The binder covers a largely acidic patch on the UPF0235 protein Sinac_5674, where two loops meet the neighbouring strands and helices.

Target sequence: MIELTDHPRGTVLPVRARPGARKDAILGEHAGALRVAVATKPEAGKANVAIQGVLAQALGFKASQIDLLSGQTSREKRFLIVGETPEEVRSRLDTLMKVQGLN

The starting design, a helical minibinder of 92 residues: MTLLAQYLRVIRQLRAGELDERTGVAAMRRVLEGFAHAPDPEARRRARHFLRLISAGEGKEVLDVLRDGKTLAAKRFLRAAQRQARRERAAQ

Predicted complex (target, then binder):
Amino acid sequence: MIELTDHPRGTVLPVRARPGARKDAILGEHAGALRVAVATKPEAGKANVAIQGVLAQALGFKASQIDLLSGQTSREKRFLIVGETPEEVRSRLDTLMKVQGLN
Amino acid sequence: MTLLAQYLRVIRQLRAGELDERTGVAAMRRVLEGFAHAPDPEARRRARHFLRLISAGEGKEVLDVLRDGKTLAAKRFLRAAQRQARRERAAQ
């Protein structure tokens, strides 16, 4: 189960990044984090922007509401989904996993 | 008094410097507990979110967000509180 946590400005989503993949994709859950593949090479600035885009598109949020909280240069990252409750983020993750067969 | 009116009174007191942190957290907790049992599901969800943060020792941070009012989290809570207030008036 992806371990969402409350934040005063929204919800924290833990992500495990896989840069340098063949294409952008959501890979499922592992160890409490959402695994995200991006085609960008492992250059921190570009990978983080690509991950924000993948998350925004997959979960139906605006890219501007997704902030990187930690893990600028780490594959283990924490993103803030601004303005969303954990319940709303959970609902979108569940739908995503169901639609993509990742549950 | 509507839950919205109670919330706005606490916000006004915080902005005026009339409540210290401990008293402000206690006052806000009471208002949020009211919303946590309100008919509006978004108001309940958002109030419970802030209540969990208060219980986890982040009461100051919750007060800062709500007192400022400029973040999306604060704006969405206010919108949910306004919707709940309309329900309360319609039920009278």

All structures and binding outcomes here are computed, not measured. Target residues are always labelled as such; all others belong to the binder. Each candidate is made from the current lead, initially the starting design, and compared with it.

## Candidate 1

Problem: P39E changes a loop residue and P41E a residue in helix 3. Neither proline has a steady contact with the target. What do these swaps do to predicted binding?

Solution: They strengthen it in the model, and both carry forward. Neither glutamate engages the target, but R45 gains a hydrogen bond to target T85. Removing the rigid prolines may let helix 3 settle differently, though neither swap can be credited alone.

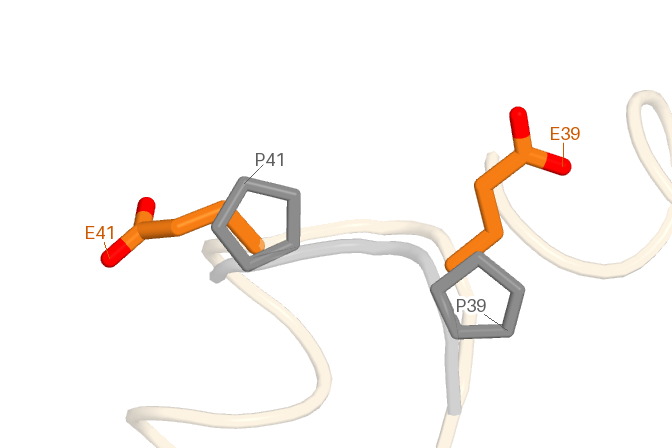
P39E and P41E, with old side chains gray and new ones orange; target residues, blue in close-ups, are too distant to appear here. These views use one predicted model apiece and draw its polar contacts as dashes; the text counts only contacts that most of the models share.

## Candidate 2

Problem: V65 in helix 4 rests against target P8. R76 in helix 5 hydrogen-bonds to the backbone of target G83 and forms a salt bridge with target E84. Do V65W and R76H improve predicted recognition?

Solution: No, predicted recognition worsens sharply, and no reliable bound arrangement emerges. Tryptophan may crowd the proline, while histidine is probably too short and too seldom charged to replace arginine.

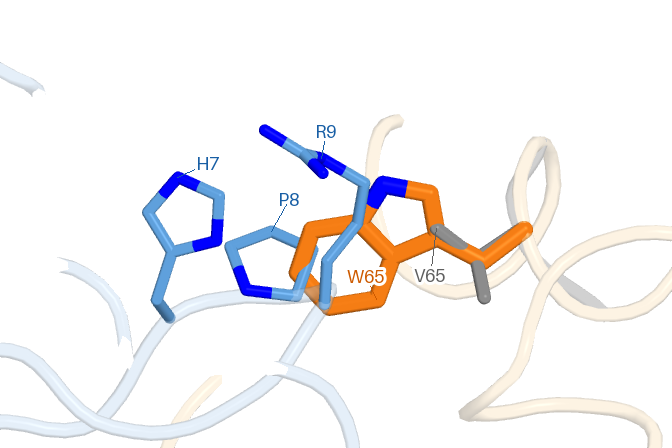
V65W laid onto the earlier design's pose, beside target H7, P8 and R9.

## Candidate 3

Problem: H49 in helix 3 lies against target D6 and T85, hydrogen-bonding to target D6 and the backbone of target H7. K75 in helix 5 has no lasting contact. Would you expect H49Q with K75S to destabilise the complex?

Solution: Yes, it is predicted to be far less stable, with the binder's placement uncertain. H49Q is the likelier cause: glutamine can form hydrogen bonds, but lacks the rigid ring that may align both at once.

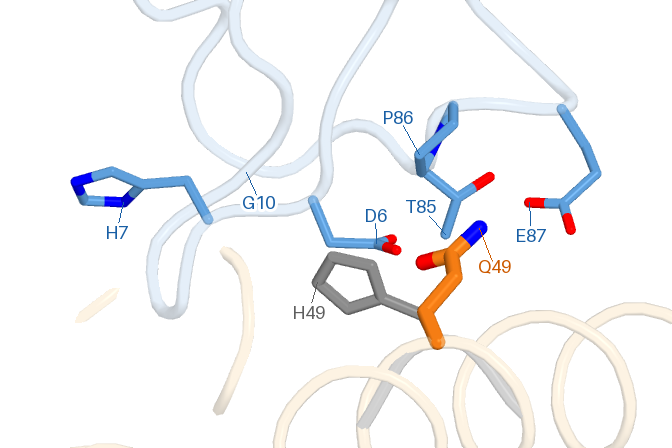
H49Q overlaid on the earlier pose, near target D6, H7 and T85.

## Candidate 4

Problem: E58 in helix 4 grazes target P8, while R76 holds target G83 and E84. Were the binder to carry E58L and R76Q, how would it fare against the current lead?

Solution: It is predicted to fare much worse, with no dependable binding geometry. Neutral glutamine cannot keep the salt bridge, which plausibly explains the loss, although E58L may contribute.

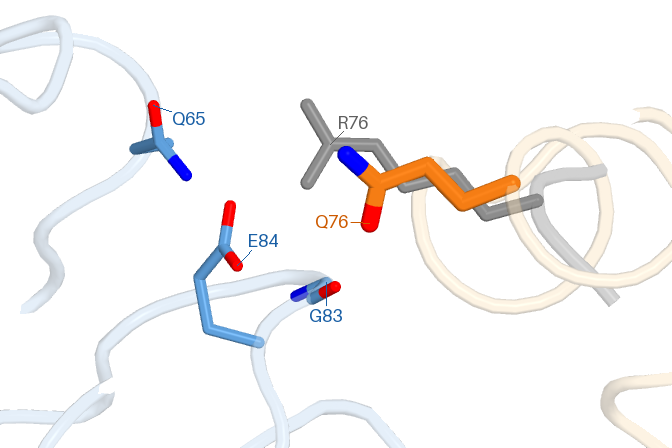
R76Q with target Q65, G83 and E84.

## Candidate 5

Problem: T2S and T71S change loop residues, and V10L changes helix 1. Of the old residues, only T71 reaches the target, brushing its R9. Is it true that predicted binding would be unaffected?

Solution: No, predicted binding rises greatly, and all three swaps join the current lead. None of the new residues touches the target consistently, so the contacts do not explain the gain.

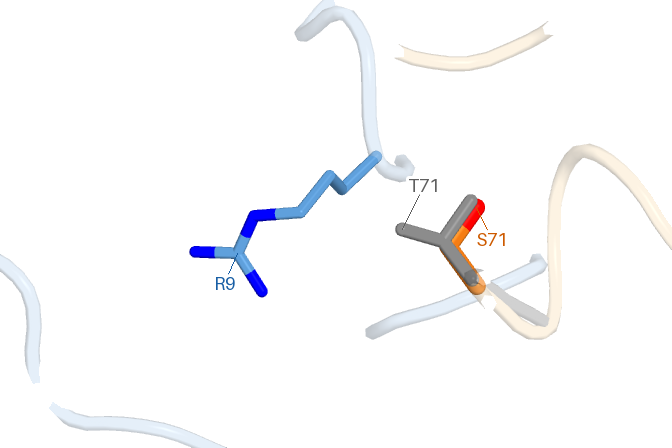
T71S beside target R9.

## Candidate 6

Problem: In helix 3, E42 sits near the like charge of target E88. R52 leans on target D6 and forms salt bridges with target D6 and E87. Is E42K with R52L an upgrade?

Solution: No, it is a large predicted downgrade, and the binder cannot be placed reliably. Lysine should relieve the repulsion, but any benefit is probably outweighed by putting a hydrocarbon side chain where arginine balanced two acids.

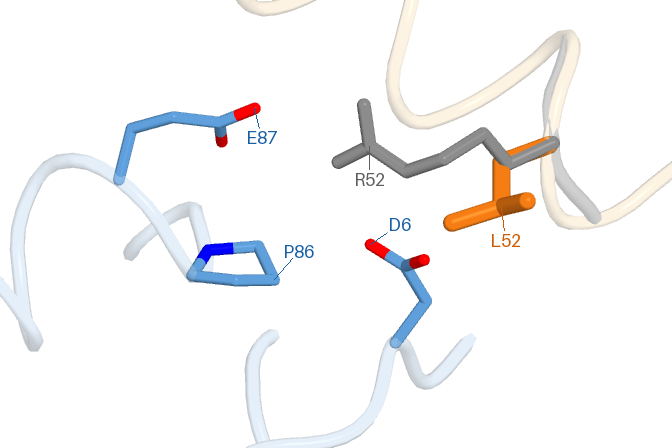
R52L superimposed on the earlier pose, with target D6, P86 and E87.

## Candidate 7

Problem: I11 in helix 1 makes no persistent target contact. What does I11L do to predicted binding?

Solution: Nothing notable; predicted binding holds steady, and the swap is not kept. Leucine also stays off the interface and is presumably similar enough to fill the same role.

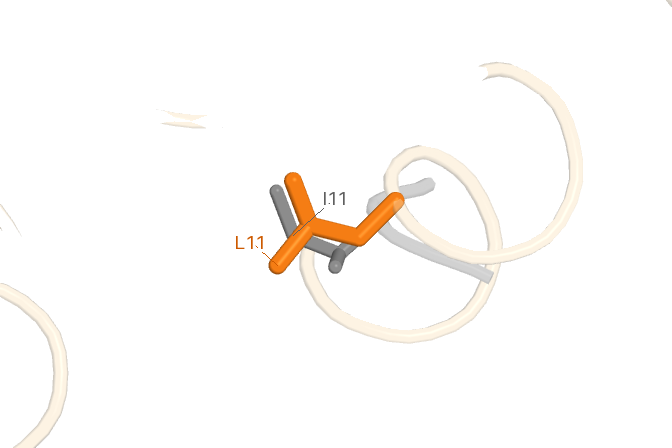
I11L, with no target residue near enough to draw.

## Candidate 8

Problem: In helix 5, L72 nestles against target Q65, V82 and G83, while R76 bonds to target G83 and E84. Do L72S and R76K confer better predicted recognition?

Solution: No, modelled recognition is far worse. S72 only skims target V82 and G83. K76 keeps the salt bridge to target E84 but loses the backbone hydrogen bond. Charge alone therefore seems insufficient here, though the costs of lost packing and lost hydrogen bonding cannot be separated.

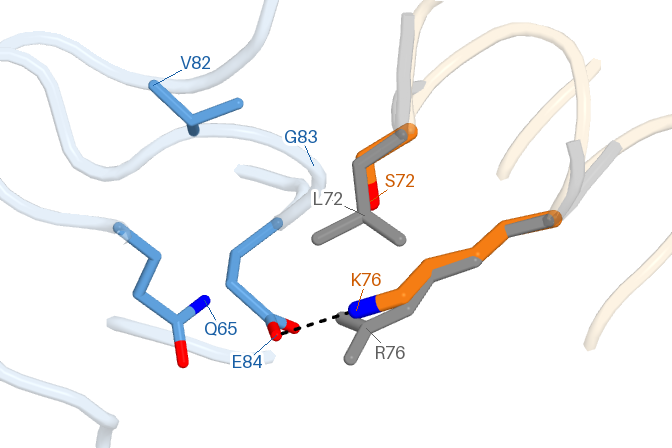
R76K and L72S with target Q65, V82, G83 and E84.

## Candidate 9

Problem: R45 in helix 3 lies along target T85, E87 and E88, hydrogen-bonding to the first and forming a salt bridge with the last. R52 pairs with target D6 and E87, and L72 covers target Q65, V82 and G83. Would you expect R45H, R52L and L72S to destabilise the complex?

Solution: Yes, severe destabilisation is predicted, leaving no convincing arrangement. Removing two positive charges and a hydrophobic contact probably weakens several parts of the interface at once.

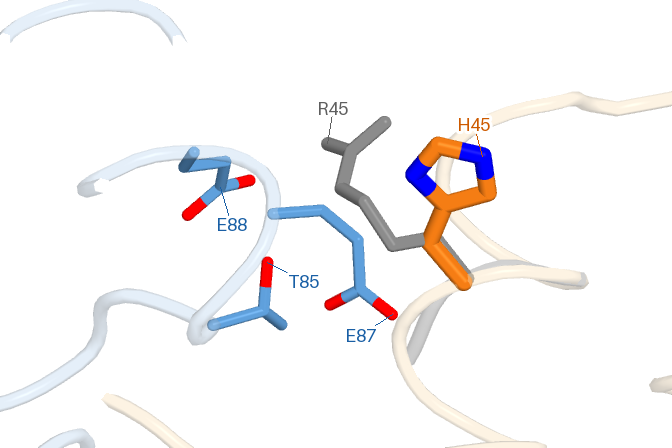
R45H placed on the earlier pose, beside target T85, E87 and E88.

## Candidate 10

Problem: R46 in helix 3 hydrogen-bonds to the backbone of target G83 and pairs with target E88. H49 engages target D6, H7 and T85, and E61 in helix 4 touches target P8. With R46A, H49Y and E61M, how would the binder compare with the current lead?

Solution: It is expected to do far worse, and its position is unresolved. Alanine cannot supply arginine's polar contacts, and tyrosine may be too large for the histidine site. Methionine's effect is unknown.

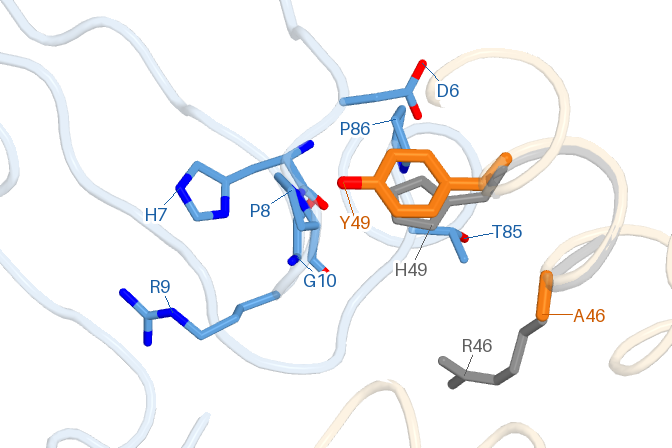
H49Y and R46A laid onto the earlier pose, near target D6, H7, P8 and T85.

## Candidate 11

Problem: L8 in helix 1 has no steady target partner. H49 and R52 share target D6, with H49 also reaching target H7 and T85, and R52 target E87. Is it true that L8R, H49K and R52K would leave predicted binding unaffected?

Solution: No, computed binding drops steeply, without a trustworthy bound structure. Extra positive charge is apparently not enough, even against an acidic surface. Flexible lysines may miss the original hydrogen-bond geometry, and L8R could disturb the binder's fold.

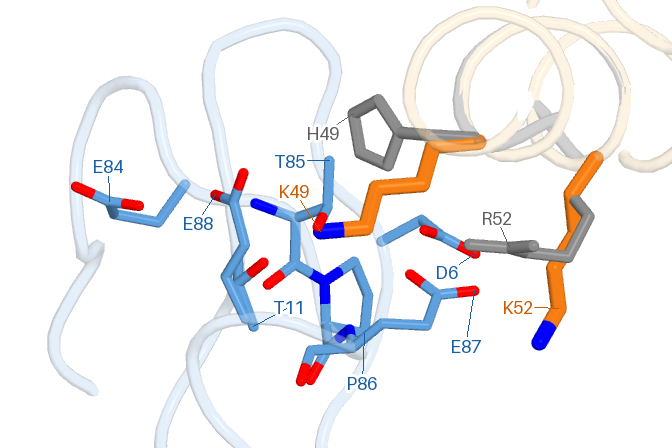
H49K and R52K overlaid on the earlier pose, with target D6, T85 and E87.

## Candidate 12

Problem: H49A and R52K replace the same two partners of target D6, with no other swap. Is this an upgrade?

Solution: No, it is a major predicted downgrade, again with uncertain placement. Alanine removes the ring and its hydrogen bonds, and lysine may span two acids less well than arginine's broad guanidinium group. Either could be responsible.

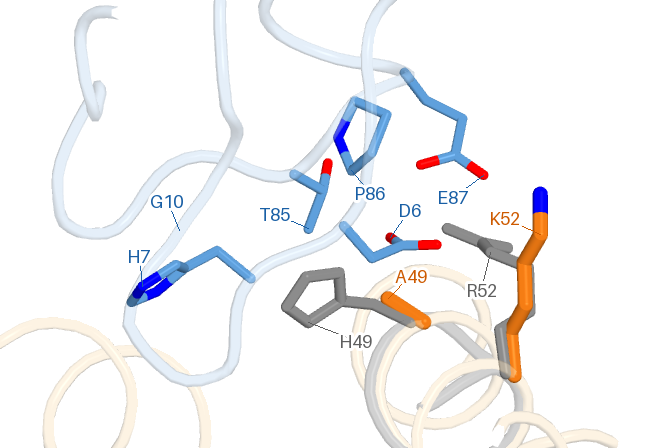
H49A and R52K set on the earlier pose, near target D6, H7, T85 and E87.

## Candidate 13

Problem: E58 in helix 4 makes only glancing contact with target P8. What does E58Q do to predicted binding?

Solution: It strengthens predicted binding and enters the current lead. Q58 touches target P8 just as lightly, so the contacts offer no explanation. Shedding a negative charge near an acidic surface may help. E58L also removed that charge, but R76Q could have masked any benefit.

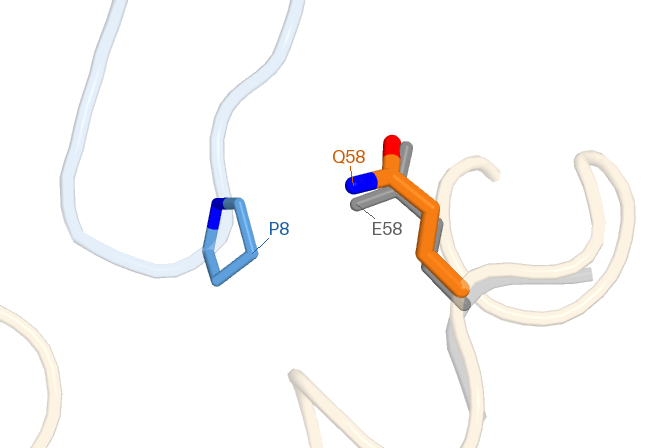
E58Q beside target P8.

## Candidate 14

Problem: R52 rests on target D6 and forms salt bridges with target D6 and E87. Does R52V alone improve predicted recognition?

Solution: No, predicted recognition deteriorates greatly. Valine still touches target D6, but both salt bridges vanish. R46 also loses its packing against target T85, and E41 now lies near the like charge of target E87. This lone swap suggests that hydrophobic contact cannot replace arginine's charge pairing, in keeping with both R52L candidates.

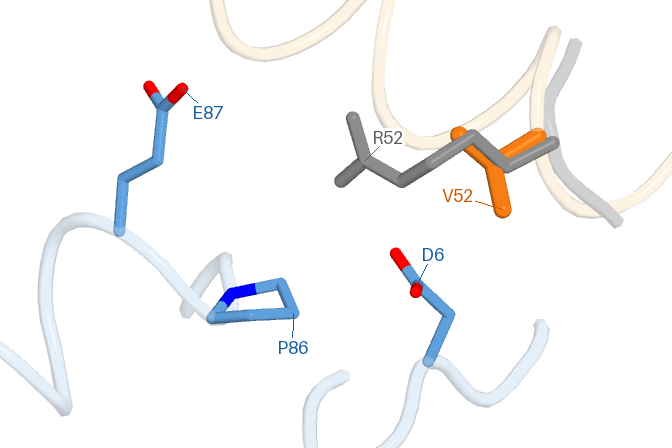
R52V with target D6, P86 and E87.

## Candidate 15

Problem: H49 contacts target D6, H7 and T85, E61 meets target P8, and A73 in helix 5 sits against target R9. Would you expect H49R, E61Y and A73V to destabilise the complex?

Solution: Yes, the modelled complex is much less stable and has no well-defined arrangement. Every swap adds bulk, so crowding around the target loop is plausible, though no single swap can be blamed.

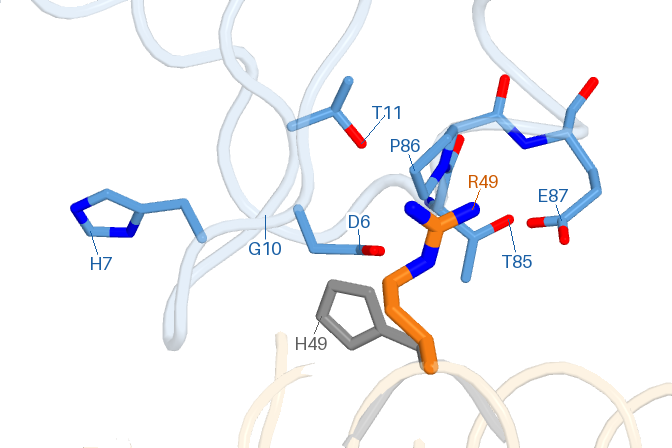
H49R superimposed on the earlier pose, near target D6, H7 and T85.

## Candidate 16

Problem: R46 engages target G83, T85 and E88, F50 in helix 3 brushes target P8, and L72 lies against target Q65, V82 and G83. Were the binder to carry R46E, F50R and L72K, how would it fare?

Solution: It is predicted to fall far below the current lead, with no credible placement. E46 probably repels target E88, K72 puts a charge at a hydrophobic contact, and R50 may upset the binder's own packing.

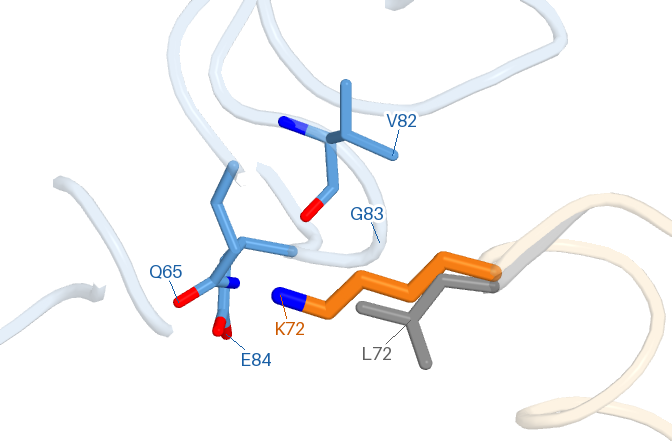
L72K laid onto the earlier pose, with target Q65, V82, G83 and E84.

## What the target wants

The best design is candidate 13, which carries T2S, V10L, P39E, P41E, E58Q and T71S and is predicted to bind far better than the start.

Final sequence: MSLLAQYLRLIRQLRAGELDERTGVAAMRRVLEGFAHAEDEEARRRARHFLRLISAGQGKEVLDVLRDGKSLAAKRFLRAAQRQARRERAAQ

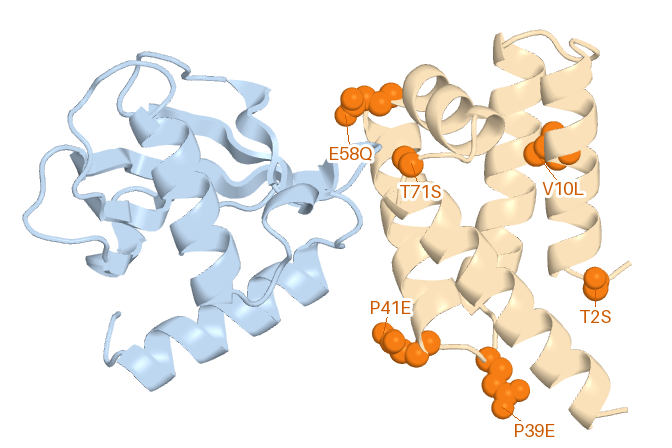
The final complex, with the target pale blue, the binder pale orange and side chains that differ from the start as orange spheres.

The predictions favor a helix 3 that presents arginines at 45, 46 and 52 to target D6, E87 and E88, with a histidine at 49 bonding to target D6 and the backbone of target H7. On helix 5, they favor hydrophobic L72 against target V82 and G83, and an arginine at 76 that reaches both target E84 and the backbone of target G83. L53, E61 and V65 surround target P8, and small A73 meets target R9. The evidence is clearest for R52, the only one of these swapped alone.

The predictions argue against removing the arginines' charge, shrinking or charging L72, or replacing H49, and candidates with lysine in place of arginine also fared poorly. The predicted gains came from keeping the central side chains and changing residues at or beyond the interface's edge.